# Mutating a minibinder against a bacterial cupin

A tryptophan, the bulkiest of side chains, stood out on the strands of a site otherwise rich in valine and isoleucine. That site belonged to the target, a bacterial cupin domain-containing protein, and a 90-residue minibinder covered it. All structures and binding outcomes described here were computed rather than measured.

Target sequence: MKGGWFIGDFAPAAMRCAGAEVAVKHVRAGTHEPLHEHRLATEATVVVAGRIRIGGEEWRTGDIIVVLPHTKTDFTAITDAVLVVVKTPSVIGDKYAVALAPDQVGLG

Starting binder: NKDSPNILRIYNLDFFGLNLNEDFDEEDILEAILNILERLIERLAKAFPDGGAPRRLRKAIRPLLRILRELAKQLKEVLKELRRARKRRQ

In silico complex, binder last:
């Protein structure tokens, strides 16, 4: 598999779909995505192989993580991993970086 | 940190039969994705049954289940087409 078959509302795609997108992601150990959130999309991640960390917890082969909109999450690959990610709806630009301010939720 | 109510955790001890190999041709890859989607549908429906989940979760999960089922149906049709095209080339 060459960086993943993509199903979604874009070209090129293995199958075009306006309501959702599916990616197969091959990630190397140590890959990290900083804190982010989606405003519209629900994201379901299936761990096909390996171990990853999301939300301060470790997830392994066979685990399913569903992240609802407006949820701050990061991502780290603990080992090389293979993931299947489904996002619905399919919205361009729905990934927003979250600033890492230590006192963001504290008393000011 | 406190548990986030917006991260839904479904621990699955065995995800039997799941395989995504670099050497797979187009048909095998799409069949593997279909299997994954069907297992995802099964687990989500079991974890969040109709009438048993809080209203907020139902509003989030119901559209996901609907689109996953539609994707699985469409993917089955794509696989049928790929198999017919393979036969015509042989």
């Amino acid at each position: 598999m060459k960086g993943g078959w993509f199903i979604g509302d874009f070209a090129p795609a293995a199958m075009r779909c306006a309501g959702a997108e599916v990616a197969v992601k091959h990630v190397r150990a140590g890959t990290h995505e900083p804190l982010h959130e989606h405003r519209l999309a629900t994201e379901a991640t299936v761990v096909v192989a390996g171990r990853i960390r999301i939300g301060g917890e470790e997830w392994r082969t066979g685990d399913i993580i569903v992240v609802l909109p407006h949820t701050k999450t990061d991502f780290t690959a603990i080992t090389d991993a293979v993931l299947v990610v489904v996002k619905t709806p399919s919205v361009i630009g729905d990934k927003y970086a979250v600033a890492l301010a230590p006192d963001q939720v504290g008393l000011g | 940190n406190k548990d986030s109510p917006n991260i839904l955790r479904i621990y699955n001890l065995d995800f039997f039969g799941l395989n995504l190999n670099e050497d797979f041709d187009e048909e095998d890859i799409l069949e593997a994705i279909l299997n994954i989607l069907e297992r995802l549908i099964e687990r989500l429906a079991k974890a969040f049954p109709d009438g048993g989940a809080p209203r907020r979760l139902r509003k989030a999960i119901r559209p996901l289940l609907r689109i996953l089922r539609e994707l699985a149906k469409q993917l089955k049709e794509v696989l049928k087409e790929l198999r017919r095209a393979r036969k015509r080339r042989q």

The binder's strand paired with a target strand, with backbone hydrogen bonds joining its N6, L8 and I10 to target L68, V66 and I64. A loop and two helices covered the neighbouring hydrophobic surface. Each mutant altered the working design, meaning the best binder so far, and was compared with it.

## L8V+I36W+L64S

The binder with L8V+I36W+L64S was predicted to bind far less avidly than the starting design. Strand residue L8 had rested on target V66, helix 1's I36 on target V46 and V84, and helix 2's L64 on target T88. The mutant could not be placed reliably. Tryptophan may have crowded the interface, but the two smaller replacements also removed hydrophobic surface.

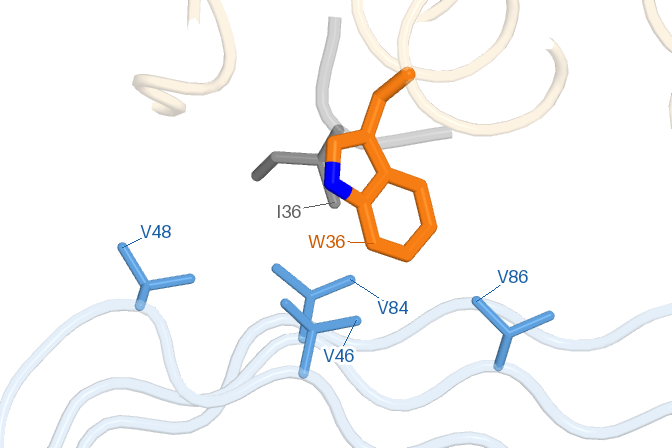
I36W is shown with target V46, V48, V84 and V86, with the old side chain gray, the new orange and target residues blue. Throughout, dashed lines are the polar contacts of just the one model drawn; the text counts only contacts that most of the models share.

## L37F+Q74M

Under L37F+Q74M, predicted binding was essentially unaffected, and neither mutation was kept. On helix 1, phenylalanine met target V22 and V86, where leucine had only grazed V86. On helix 2, methionine lay against target M15 as glutamine had. Packing lost at binder I36 and V78 may have offset any gain.

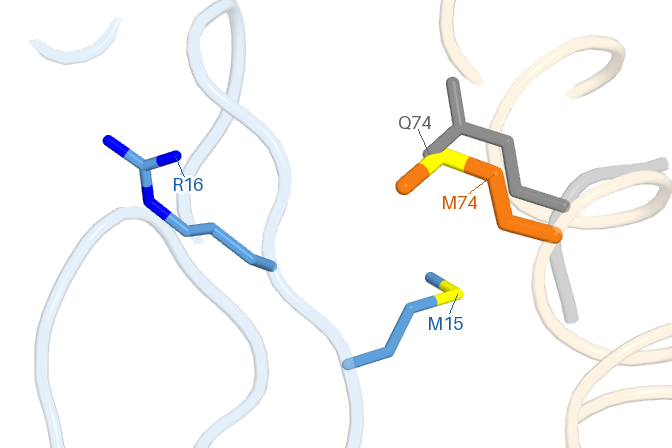
Q74M is shown with target M15 and R16.

## N6Q+I7S+Y11R

With N6Q+I7S+Y11R, predicted binding went down. Glutamine preserved the loop's backbone bond to target L68, but serine gave up the strand's packing against target T71 and T73. Binder Y11 had hydrogen-bonded to target E57 and leaned on W59. Arginine instead formed a salt bridge with target D63 while approaching target R60, whose like charge may have repelled it.

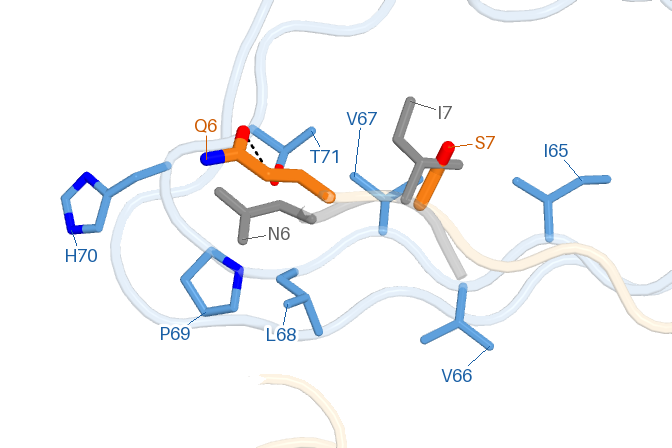
N6Q+I7S is shown with the target stretch from I65 to T71.

## Y11F+I29V+L40V

The Y11F+I29V+L40V mutant was expected to bind less avidly than the working design. Phenylalanine lost tyrosine's contacts with target E57 and W59. On helix 1, V29 no longer reached target W5, and V40 retained target I64 but lost V46. Each mutation trimmed a side chain, so looser packing was a plausible cause.

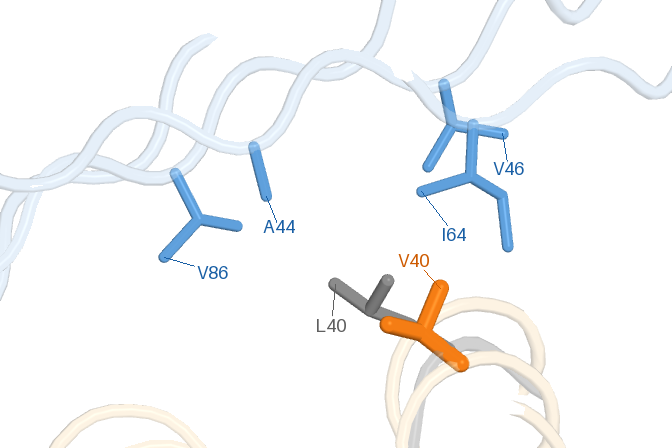
L40V is shown with target A44, V46, I64 and V86.

## Y11F+L37W

Under Y11F+L37W, predicted binding was far worse, and no dependable model of the complex emerged. Binder position 37, near target V86, had accepted phenylalanine, but tryptophan's double ring may have been too large. Its effect could not be separated from that of replacing the strand's tyrosine.

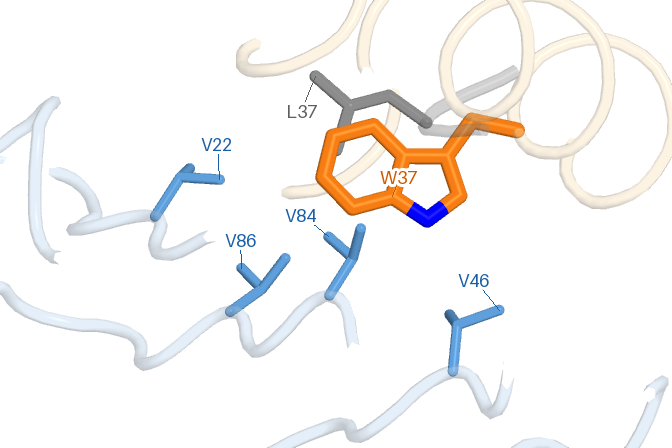
L37W is shown with target V22, V46, V84 and V86.

## F15L+L30F

With F15L+L30F, predicted binding went up, and this mutant became the working design. In the loop, L15 traded target V46 for V48 while staying against G62. On helix 1, L30 had merely brushed target A14, whereas F30 engaged target F6, I7 and A14. The ring appeared to fill an underused hydrophobic patch, although either mutation could have contributed.

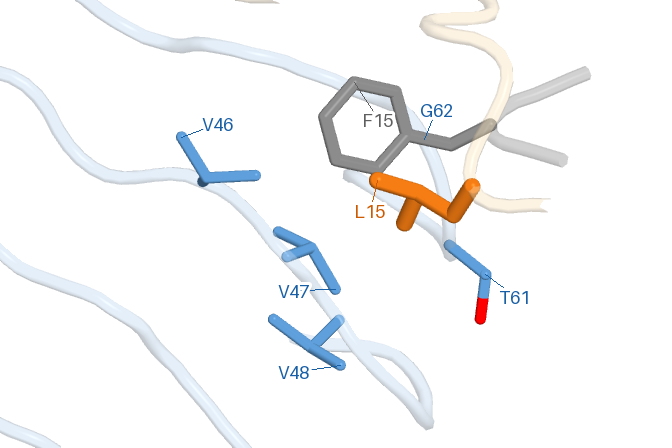
F15L is shown with target V46, V48 and G62.

## E22Y+L71F

The binder with E22Y+L71F was predicted to bind far less avidly than the working design. Loop residue E22 had lain against target H26, and helix 2's L71 had skimmed target residues including C17, A20 and V22. Light contact need not mean room for a ring, but the mutant's placement was too uncertain to establish a cause.

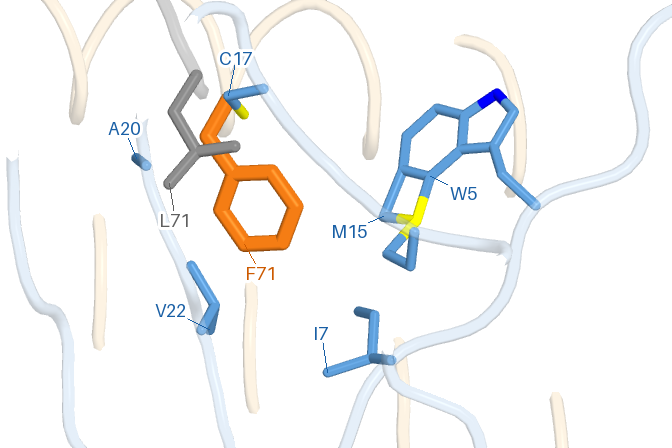
L71F is shown with target I7, M15, C17, A20 and V22.

## L8M+Y11F

Under L8M+Y11F, modelled binding was worse. Methionine kept the strand's backbone bond to target V66 but lost leucine's packing there, and phenylalanine gave up close contact with target W59 and D63. The backbone bond between binder N12 and target G62 also disappeared, suggesting that these side chains helped seat the strand.

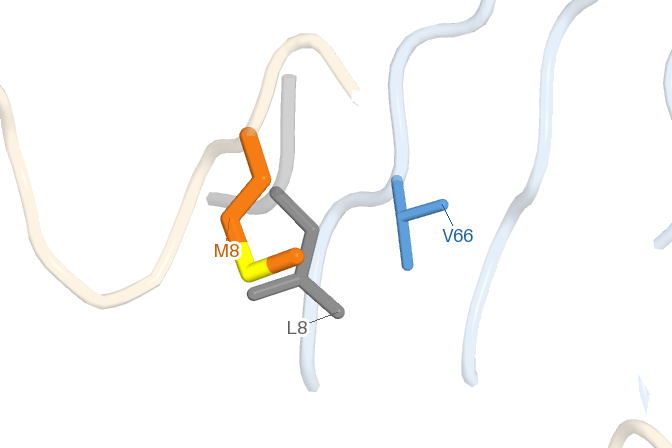
L8M is shown with target V66.

## L15V+I36V+Q74L

With L15V+I36V+Q74L, predicted binding fell sharply. Shortening loop residue 15 cost its contact with target V48, while V36 still met target V46 and V84, and L74 still met target M15. New packing even appeared elsewhere, so the contacts did not explain so large a drop.

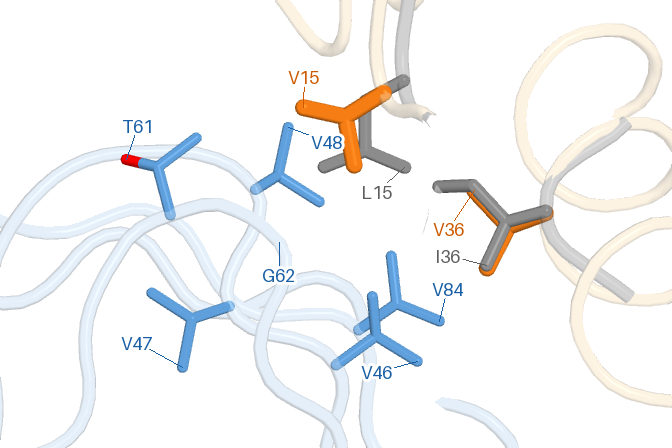
L15V+I36V is shown with target V46, V48, G62 and V84.

## L20E+N21S

The L20E+N21S mutant was expected to bind far less avidly than the working design. In the loop, L20 had nestled among target V24, V48 and V82, while N21 had only grazed target H26. Neither replacement held a lasting contact. Burying a charge among valines is costly, which made glutamate the likelier cause, though it was not tested alone.

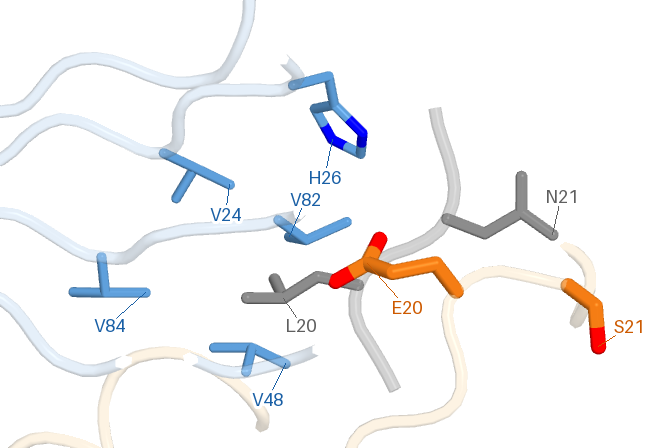
L20E+N21S is shown with target V24, H26, V48 and V82.

## E26D+L68F+L75I

Under E26D+L68F+L75I, predicted binding was far better, and all three mutations entered the working design. On helix 1, D26 settled against target F6, where glutamate had only brushed target A14. On helix 2, F68 retained leucine's contact with target V86, and I75 reached target I7 as well as M15. Binder F30 and L71 also gained packing. The helices may have fitted the hydrophobic surface more closely, but no single mutation could be credited.

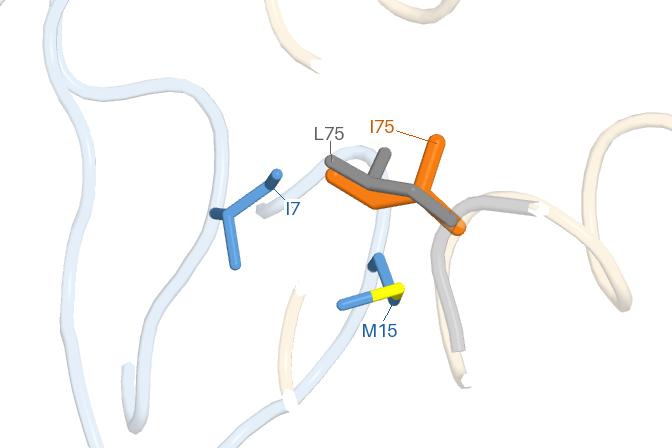
L75I is shown with target I7 and M15.

## N12H+E22Y+I29F

With N12H+E22Y+I29F, computed binding dropped steeply. In the loop, histidine lost the backbone bond to target G62, and tyrosine lost contact with target H26. F29 added target V24 to its contact with F6, but binder L20, D26 and I33 each shed packing, perhaps because the ring displaced its neighbours.

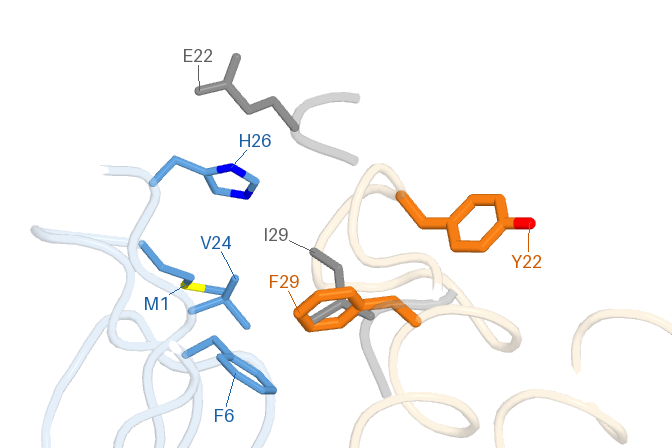
E22Y+I29F is shown with target M1, F6, V24 and H26.

## N21E+L57M+R88A

The binder with N21E+L57M+R88A was predicted to bind about as avidly as the working design, which stayed unchanged. Loop position 21 still only skimmed target H26, and helix 2 positions 57 and 88 had no persistent target contact before or after. Their peripheral placement probably explained the tolerance.

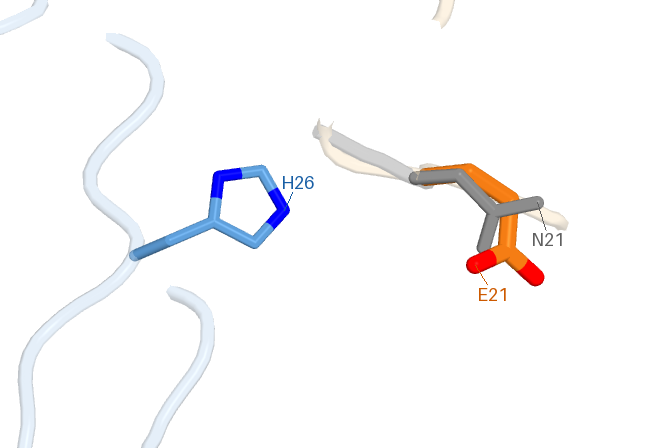
N21E is shown with target H26.

## I10V+L64M+V78E

Under I10V+L64M+V78E, predicted binding was about the same, and the mutant was set aside. Valine preserved the strand's backbone bond and packing with target I64. On helix 2, M64 reached target T42 as well as V66, and E78 still touched target M15. Gains and losses elsewhere may have balanced out.

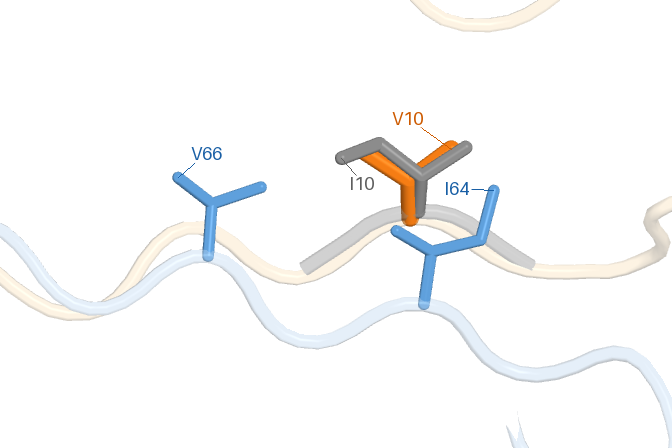
I10V is shown with target I64 and V66.

## I7L+F30Y+I33K

With I7L+F30Y+I33K, predicted binding went far down, leaving no trustworthy bound arrangement. Binder I7 had contacted target T71, F30 had covered target F6, I7, A14 and M15, and I33 had sat against target F6, V22 and V24. Adding a hydroxyl and a charge to helix 1's hydrophobic face was probably unfavorable, though the strand mutation may also have mattered.

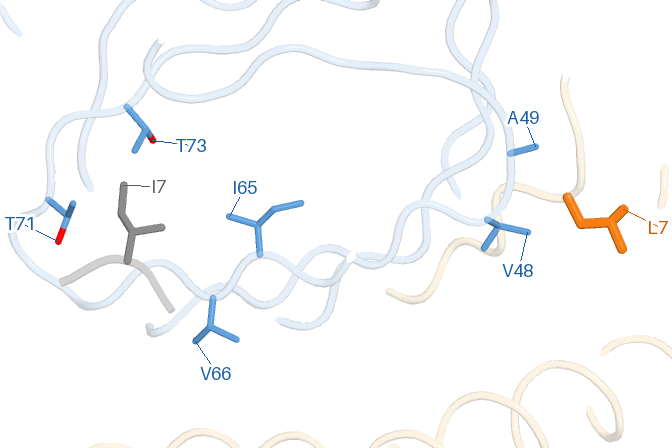
I7L, overlaid on the earlier design's pose, is shown with target I65, V66, T71 and T73.

## K2P+N6T+F68L

The K2P+N6T+F68L mutant was expected to bind less avidly than the working design. In the opening loop, proline lost lysine's contact with target E57, while threonine kept the backbone bond to target L68. Binder L68 still met target V86, but its helix neighbours L64 and L71 lost packing, hinting that the phenylalanine had helped position them.

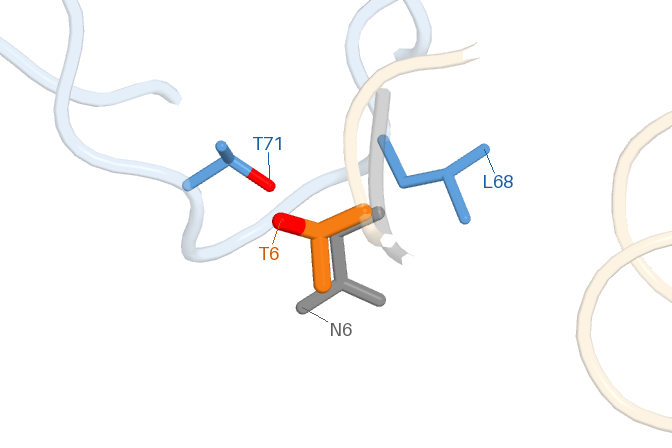
N6T is shown with target L68 and T71.

## The final design

The best design carried F15L+E26D+L30F+L68F+L75I. It was predicted to bind far better than the starting binder, with a confidently modelled interface.

Final binder: NKDSPNILRIYNLDLFGLNLNEDFDDEDIFEAILNILERLIERLAKAFPDGGAPRRLRKAIRPLLRIFRELAKQIKEVLKELRRARKRRQ

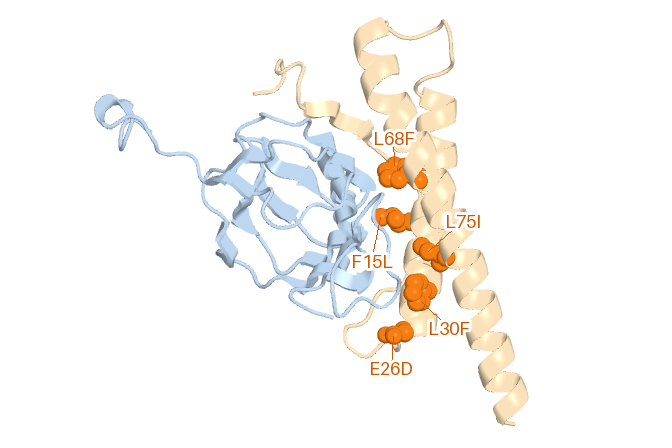
The final complex is shown with the target pale blue, the binder pale orange and side chains that differ from the start as orange spheres.

## What this target wants from a binder

The predictions favored a binder whose backbone, at positions 6, 8, 10, 12 and 13, paired with the target between G62 and L68. Along that strand they favored keeping I7, L8 and Y11, while binder R9, never varied, formed a salt bridge with target E57. Every mutant that replaced Y11 fared worse, though always alongside other mutations.

Hydrophobic side chains carried most of the remaining interface. The favored binder placed leucines 15 and 20 against target V48, an aromatic ring at 30 on the patch around target F6, and aliphatic residues at 29, 33, 36 and 40. On helix 2, its F68, L71 and I75 covered target V86, V22 and M15 respectively.

Binder positions 10, 21, 57, 64, 78 and 88 tolerated some change. The predictions disfavored combinations that put a charge at 20 or 33, tryptophan at 36 or 37, an aromatic ring at 22, 29 or 71, or a shorter valine at 15 or 40.